Fitting an antibody to the strands of an ester cyclase

A protein surface made mostly of β-strands sets a binder a mixed chemical problem. At this site on an ester cyclase from Chloroflexota, valines and a proline lay among threonines and glutamates. Covering nonpolar groups is generally favorable, but covering their polar neighbors strips away water, a cost that hydrogen bonds or opposite charges have to repay.

The binder was an antibody Fv, and each mutant was made from the best design so far, called the current lead, and compared with it. All structures and outcomes came from computation, and none was measured in an experiment.

Target sequence: MAPGRGRKMSKENKDIVRRFLTELQNNKNLEIINELVSDDFVGHTAEIRGTAELKKVVGDNLSAFPVATITIEAQASEDDLVFTRYTTEGVHEGVYRGVAPTMEPVSYTVDTIHHLAGGKITEGWRIVDRLDIVHQIGAVT

Starting antibody: VH: QVQLVQSGAEVKKPGASVKVSCETSGYIFTDYGISWVRQAPGHGLEWMGWIKPDNGKTNYAQKLQGRVTMTTDTSTSTAYMELRSLRSDDTAVYYCARVRGLFLKLDYWGQGTLVTVSS VL: DIQMTQSPSSVSASVGDRVTITCRASQGVRSYLAWFQHKPGKAPKLLIYAAKRLQSGVPSRFSGSGSGTDFTLTISSLQPEDFATYYCQQNDDKRLTFGQGTRLEIK

Backbone model:
């Protein structure tokens, strides 16, 4: 393997994931999934299969926090994996996990891992502290 | 480490223009906005405007509309603020600040640039 | 334009005191309200965003409350480094309007 070839693929893969996350979350562009995500996508954390299910899950999250913005804090890559830490800021204006809108501001960290092949995202993992979100919106005592 | 480093102090005559630079490092320049804020002696903070480096979109304070231009150079990660038709009450310390996220947080600031307008 | 009015204009206090500063918007700004600390010769520092969220690295003695038009910054136990000028700032209309400032001085 030539030196620097892995770095070019690494940078390209990070750029794909960055574009995916920012288009999806900041621009609310669900159609970016058709462009950047493989039809046979597997989301491991929420047991998502395929792009249609991914669109439904993301759409539900966007409904809970329709005014939200992410900021990417860091990215790293190894082989075909991209690791991204980002912060989500939003306002609880929709139903979140059964909790009616509270209008409370939220700010929370999300960690993701994405696997890429042929310039497309094929697998994903998403880690978020949902109890922290529930505490921020005042739904637990 | 995030840094915003501004150009040095300026002395100008009324009617002239000034262009203050804000060179950024330690983050992806196009991911964040840049806001400009000034403080005249004996006065509070005054917002001047912001610019989004990714598309060049600007939003200026109504008071300064027509006199201010904000630009960026993404190749050098540098923001610029130009104020024209200077008056003595434009004497102030001028700050740039990074704009982050939904709540438009001004989380990192430049060191300030003193602009003195005197006849 | 939305106008932000702070009260009081200045306050004298001693180390250990509880200090409260208020800010009123000329129209509702929901919770899109920030608080800044500004010391002479230094850049302003973000303390609170979204009316009540503490910025990373800011001591927990600072807190914010309010929504709509009326907002409060509280310092629960004043420290020597807290003597400064404090500004509220709204951004509900994507224009960043500051209050006129409140100067906190040592008694």
């Amino acid at each position: 393997m030539a030196p620097g070839r892995g770095r070019k693929m690494s940078k390209e893969n990070k750029d794909i994931v960055r574009r995916f996350l920012t288009e999806l979350q900041n621009n609310k562009n669900l159609e970016i999934i058709n462009e950047l995500v493989s039809d046979d996508f597997v989301g491991h954390t929420a047991e998502i299969r395929g792009t249609a299910e991914l669109k439904k899950v993301v759409g539900d999250n966007l409904s809970a926090f329709p005014v939200a913005t992410i900021t990417i804090e860091a990215q790293a890559s190894e082989d075909d994996l991209v690791f991204t830490r980002y912060t989500t800021e939003g306002v609880h204006e929709g139903v979140y996990r059964g909790v009616a809108p509270t209008m409370e501001p939220v700010s929370y960290t999300v960690d993701t891992i994405h696997h890429l092949a042929g310039g497309k995202i094929t697998e994903g993992w998403r880690i978020v502290d949902r109890l922290d979100i529930v505490h921020q919106i005042g739904a637990v005592t | 480490q995030v840094q915003l480093v501004q150009s040095g102090a300026e002395v100008k005559k009324p009617g002239a223009s000034v262009k203050v630079s804000c060179e950024t490092s330690g983050y992806i320049f196009t991911d964040y906005g840049i806001s400009w804020v000034r403080q005249a002696p004996g006065h509070g903070l005054e917002w001047m405007g912001w610019i989004k480096p990714d598309n060049g979109k600007t939003n200026y304070a109504q008071k300064l509309q027509g006199r201010v231009t904000m630009t960026t150079d993404t190749s050098t990660s540098t923001a610029y603020m130009e104020l024209r038709s200077l008056r003595s009450d434009d004497t102030a310390v001028y700050y740039c600040a990074r704009v982050r996220g939904l709540f438009l947080k001004l989380d990192y600031w430049g060191q300030g640039t003193l602009v003195t307008v005197s006849s | 334009d939305i106008q932000m009015t702070q009260s009081p204009s200045s306050v004298s206090a001693s180390v250990g005191d509880r200090v409260t500063i208020t800010c009123r918007a000329s129209q509702g700004v929901r919770s899109y309200l920030a608080w800044f600390q500004h010391k002479p010769g230094k850049a302003p520092k973000l303390l609170i965003y979204a009316a009540k969220r503490l910025q990373s690295g800011v001591p927990s003695r600072f807190s914010g409350s309010g929504s709509g038009t009326d907002f409060t910054l509280t310092i629960s136990s004043l420290q020597p480094e807290d003597f400064a000028t404090y500004y509220c700032q709204q951004n509900d209309d994507k224009r960043l309007t500051f209050g006129q400032g409140t100067r906190l001085e040592i008694k």

The prefixes H: and L: mark the antibody's heavy and light chains, and residues without a prefix belong to the target. Numbering is sequential along each chain and follows no antibody scheme.

The first mutant carried H:I28G, in CDR-H1, where the isoleucine had only grazed R18. It was predicted to bind much more weakly and was discarded. The model could not place it reliably on the target. So slight a contact hardly explained the loss, though glycine may have loosened the loop.

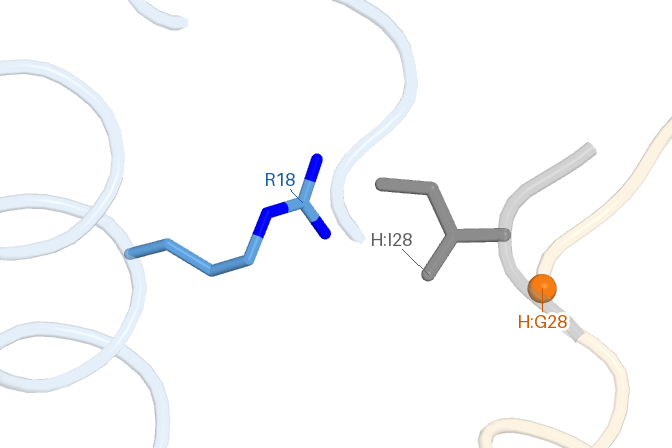
H:I28G is shown near R18, with the old side chain gray, the new residue orange and the target's residues blue. The close-ups each come from a single predicted structure, whose polar contacts are dashed; the text counts only contacts that most of the models share.

The next mutant combined H:R100K, H:L102N and L:K52R. In CDR-H3, H:R100 had rested on T71 and formed a salt bridge with E73, while H:L102 had covered V67, E89 and G90 and made a backbone hydrogen bond to E89. In CDR-L2, L:K52 had paired with E104. By the model, this mutant was far less likely to bind, and no dependable pose emerged. Putting a polar asparagine against V67 was a plausible cause, but the three mutations were not tested separately.

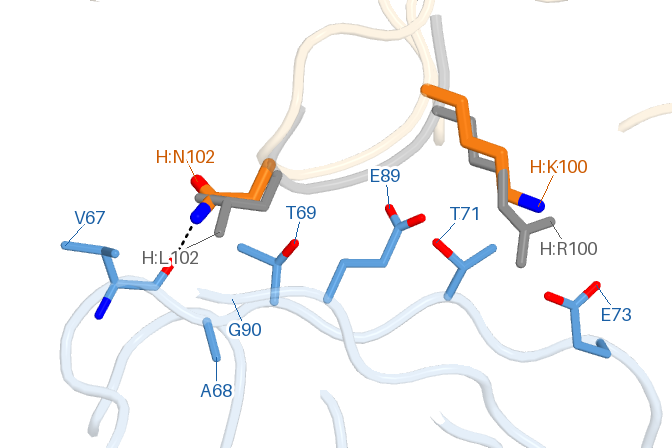
H:L102N and H:R100K are shown with V67, T71, E73, E89 and G90.

L:A50V enlarged a CDR-L2 alanine that lay against P105. The modelled interaction got stronger, and this mutant became the current lead. The valine still met P105, while H:F103 lost its contact with V91. A larger nonpolar group may have covered the proline ring better in these surroundings.

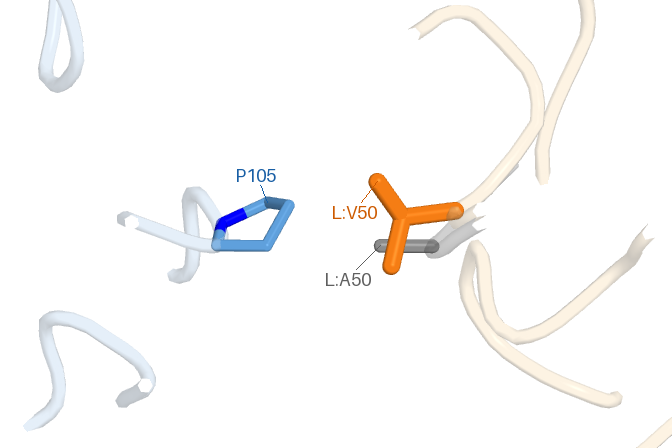
L:A50V is shown beside P105.

H:R100Y and L:R53K came next. H:R100 had contacted T71 and E73, and in the current lead L:R53 had hydrogen-bonded to Q136 and the backbone of P105. The mutant was predicted to bind more tightly, and both mutations were carried forward. The tyrosine lay across T71, E73 and E89 and hydrogen-bonded to E73 and T87, while the lysine leaned on V106 and kept a bond to Q136. A broad ring with a polar tip probably made up for the lost salt bridge, although either mutation could have supplied the gain.

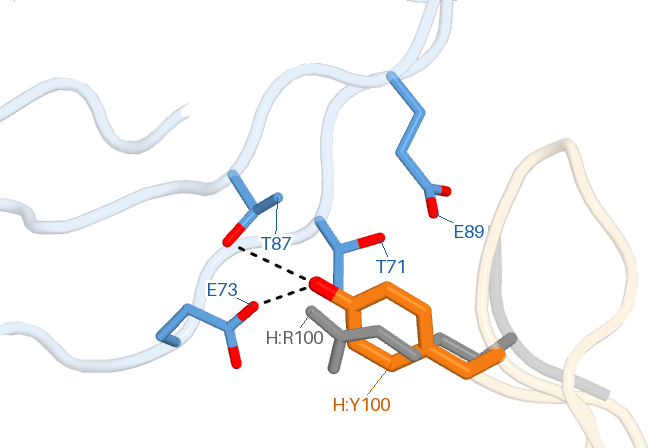
H:R100Y is shown among T71, E73, T87 and E89.

H:L104M in CDR-H3 and L:S31V in CDR-L1 changed residues that had no persistent contact with the target. The modelled interaction got much weaker, so the current lead stood. The methionine made no steady contact either, but the valine reached M103 and the antibody shifted. H:Y32 and H:Y100 came off T71, H:Y100 lost its hydrogen bond to E73, and H:D54 approached the like charge of E23. New contacts, from H:I28 to R18 and from H:Y100 to the backbone of T69, apparently did not compensate.

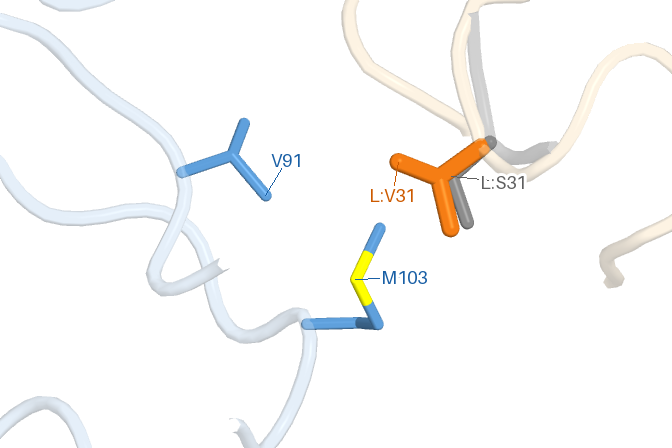
L:S31V is shown with V91 and M103, with the old binder laid onto the new pose.

The same mutations, H:L104M and L:S31V, were then combined with L:V50A, which returned the valine touching P105 to alanine. This mutant was more likely to bind, by the model, and became the current lead with all three changes. L:V31 and L:A50 both met P105, as did L:K53. H:F103 regained V91, and H:K105 recovered a salt bridge with E89 that it had made in the starting design.

This mutant differed from the preceding one only at light-chain position 50. Valine there had helped alongside L:S31 and H:L104, but hurt alongside L:V31 and H:M104. Most likely two valines crowded the space around P105, whereas a valine and an alanine could share it. The worth of a side chain thus depended on its neighbors.

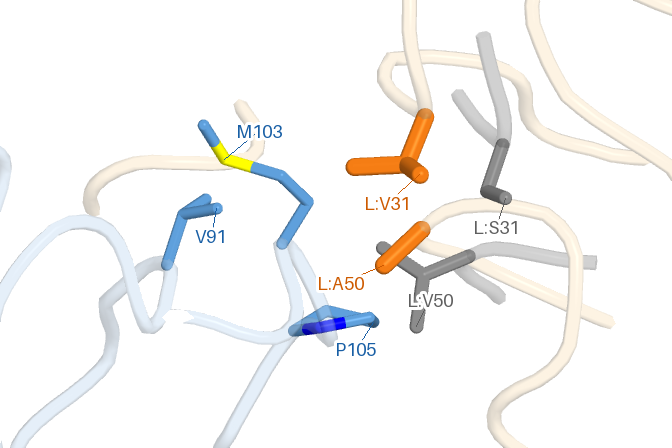
L:S31V and L:V50A are shown with V91, M103 and P105.

H:K105P was paired with L:Y49A. The lysine had formed the salt bridge with E89, and the framework tyrosine had brushed E89 and S107. Predicted binding was far weaker, and neither mutation was kept. The model found no convincing arrangement of the complex. The lost charge, the constraint of proline on the loop and a gap left by the tyrosine could each have contributed.

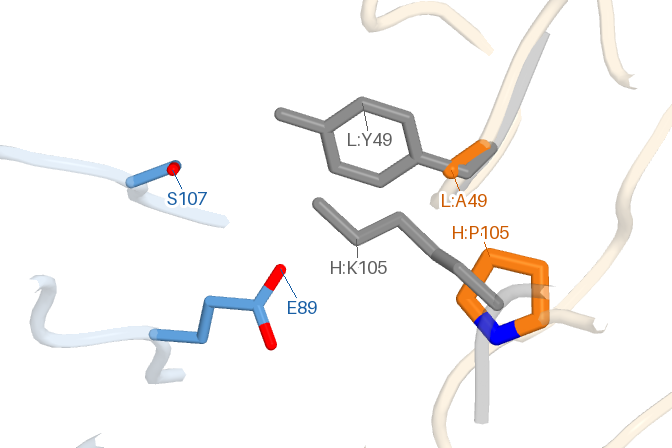
H:K105P and L:Y49A are shown with E89 and S107, with the mutant laid onto the earlier design's pose.

H:K105Y changed only the lysine paired with E89. The model made this mutant much less likely to bind. The tyrosine scarcely reached E89, which suggested that the glutamate needed a positive partner here, a reading that also fitted the proline mutant.

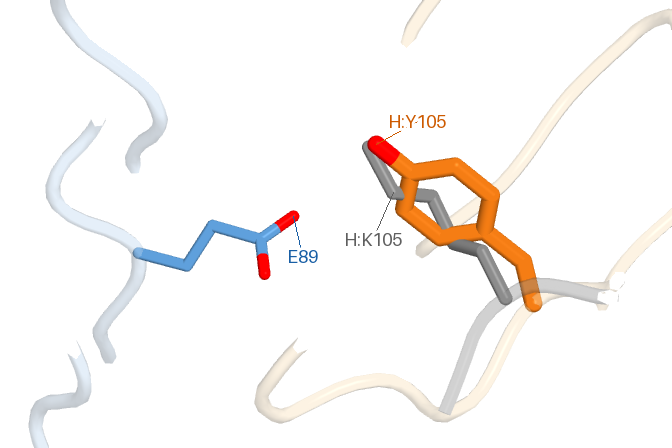
H:K105Y is shown beside E89.

Another mutant joined H:D31T to H:L102I. The CDR-H1 aspartate had formed a salt bridge with R18, and the leucine had covered V67, E89 and G90. The modelled interaction weakened sharply. Threonine made no lasting contact, and isoleucine traded V67 for T69 while keeping the backbone hydrogen bond to E89. Either the missing charge pair or the altered shape could have been responsible.

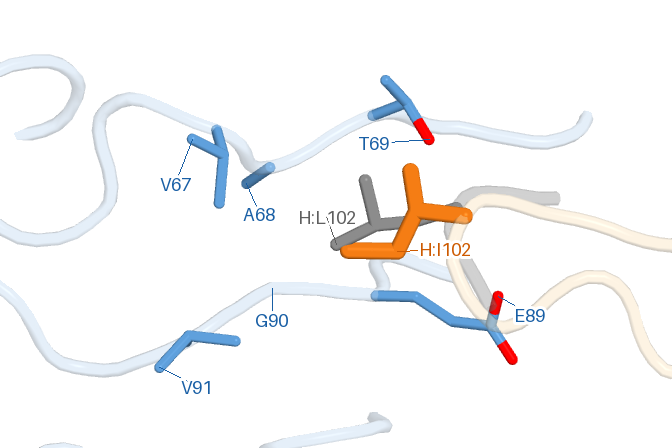
H:L102I is shown with V67, T69, E89 and G90.

H:L102I was also tried with H:Y32P, which replaced a CDR-H1 tyrosine resting on T71. This mutant was predicted to bind far more weakly than the current lead. Proline only skimmed T71, isoleucine held V67 and E89 but not G90, and L:V31 left P105. H:I28 and H:D31 picked up I72, and H:Y100 settled against T87, so added contacts were no guarantee of a better design. Isoleucine branches closer to the backbone than leucine and may have fitted poorly, but it was never tested alone.

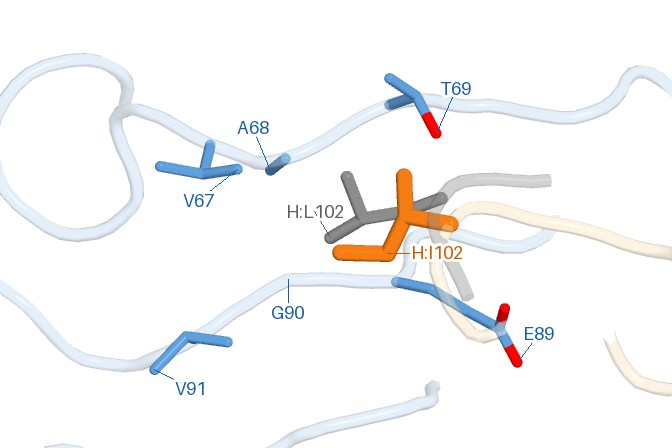
H:L102I is shown in this mutant with V67, E89, G90 and neighboring residues.

H:F103S replaced the CDR-H3 phenylalanine that spanned E89, V91 and P105. Binding became far less likely, by the model, which could no longer settle on a pose. As a lone mutation, this was direct evidence about the position. A small polar serine presumably could not cover the nonpolar surface that the ring had bridged.

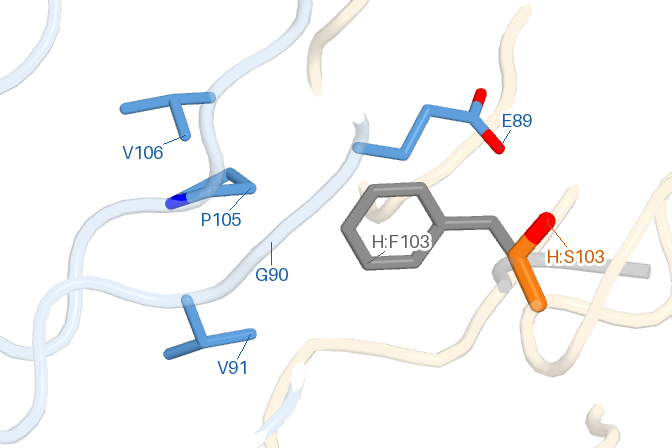
H:F103S is shown with E89, V91 and P105, with the mutant laid onto the earlier design's pose.

H:D31W, L:V31I and L:Y32L were made together. The aspartate had paired with R18, the valine had touched P105, and the tyrosine had lightly met V67 and V91. The result was a much weaker modelled interaction. Tryptophan lay against R18 and I72 without a salt bridge, isoleucine stayed on P105, and leucine had no steady contact. Extra bulk may have been a poor exchange for the charge pair, though the light-chain mutations could also have mattered.

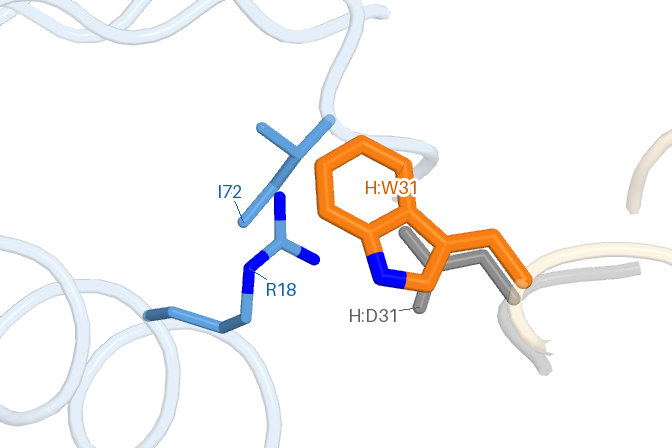
H:D31W is shown with R18 and I72.

The following mutant carried H:D31E, H:L102Y and L:K53R. H:D31 had paired with R18, H:L102 had covered V67, E89 and G90, and L:K53 had contacted P105, V106 and Q136. It was predicted to bind much more weakly. Yet glutamate kept the salt bridge, tyrosine kept the leucine's contacts, and H:F103 gained G90. Arginine left V106 but hydrogen-bonded to the backbones of P105 and Q136. These contacts did not explain the loss.

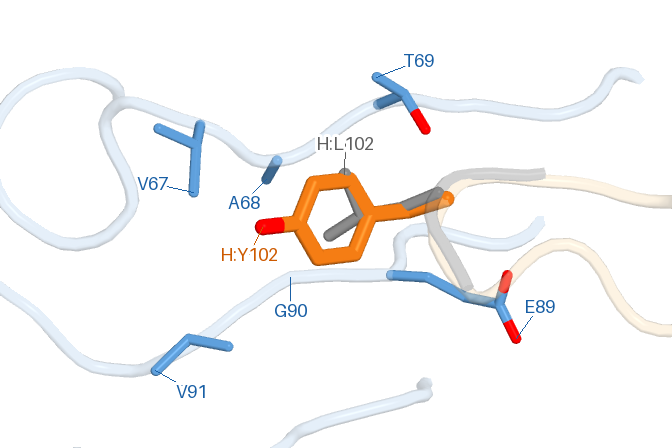
H:L102Y is shown with V67, E89, G90 and neighboring residues.

H:Y100H was combined with L:Y32R. H:Y100 had lain on T71 and E89 and hydrogen-bonded to E73, while L:Y32 had grazed V67 and V91. The modelled interaction became far weaker. Histidine made only a hydrogen bond to T71, and arginine just reached V67. The smaller ring probably could not span the same surface, although the arginine's share was unknown.

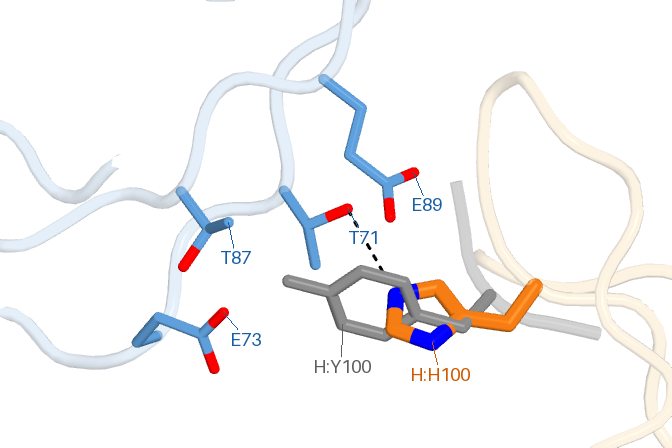
H:Y100H is shown among T71, E73, T87 and E89.

H:Y32Q replaced only the tyrosine resting on T71. This mutant was less likely to bind, by the model, though the drop was smaller than for the other rejected mutants. Glutamine made only glancing contact with T71, as proline had, suggesting that the aromatic ring supplied useful packing.

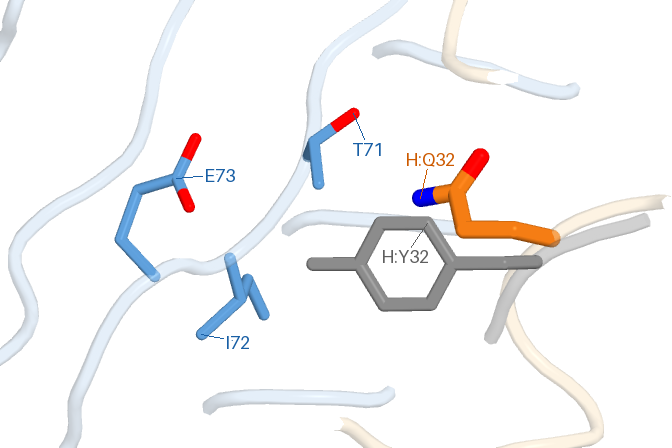
H:Y32Q is shown with T71, I72 and E73.

The best design overall was the sixth mutant, which differed from the start by H:R100Y, H:L104M, L:S31V and L:R53K. It was predicted to bind far more tightly than the starting antibody, and its interface was modelled with confidence.

Final antibody: VH: QVQLVQSGAEVKKPGASVKVSCETSGYIFTDYGISWVRQAPGHGLEWMGWIKPDNGKTNYAQKLQGRVTMTTDTSTSTAYMELRSLRSDDTAVYYCARVYGLFMKLDYWGQGTLVTVSS VL: DIQMTQSPSSVSASVGDRVTITCRASQGVRVYLAWFQHKPGKAPKLLIYAAKKLQSGVPSRFSGSGSGTDFTLTISSLQPEDFATYYCQQNDDKRLTFGQGTRLEIK

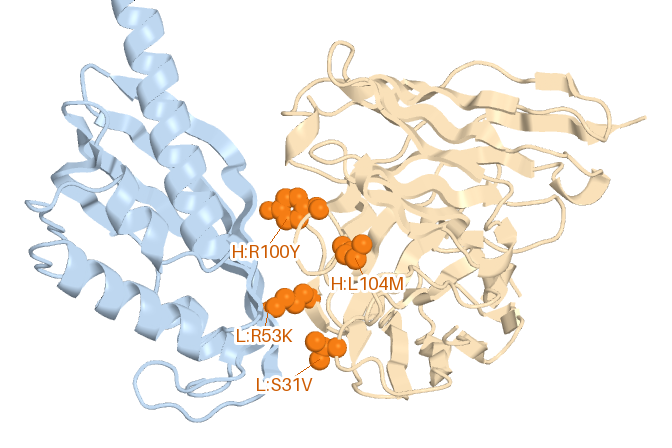
The whole final complex is shown with the target pale blue, the binder pale orange and the side chains that differ from the start as orange spheres.

The predictions favored an interface centered on CDR-H3 and the target's E89. Single mutations gave the clearest support to an aromatic H:F103 over V91 and P105, a positive H:K105 against E89 and, less strongly, an aromatic H:Y32 on T71. Combined mutations pointed more tentatively to H:Y100 for packing and a hydrogen bond to E73, H:L102 over V67 and G90, and a negative H:D31 facing R18. On the light chain, the favored arrangement put the small nonpolar L:V31 and L:A50 around P105, with L:K52 paired to E104 and L:K53 reaching V106 and Q136.

The predictions argued against glycine in place of H:I28, against shrinking the aromatic residues or giving up the salt bridges to E89 and R18, and against valines at both light-chain positions 31 and 50. They favored side chains that fitted together on this surface over added bulk or added contacts alone.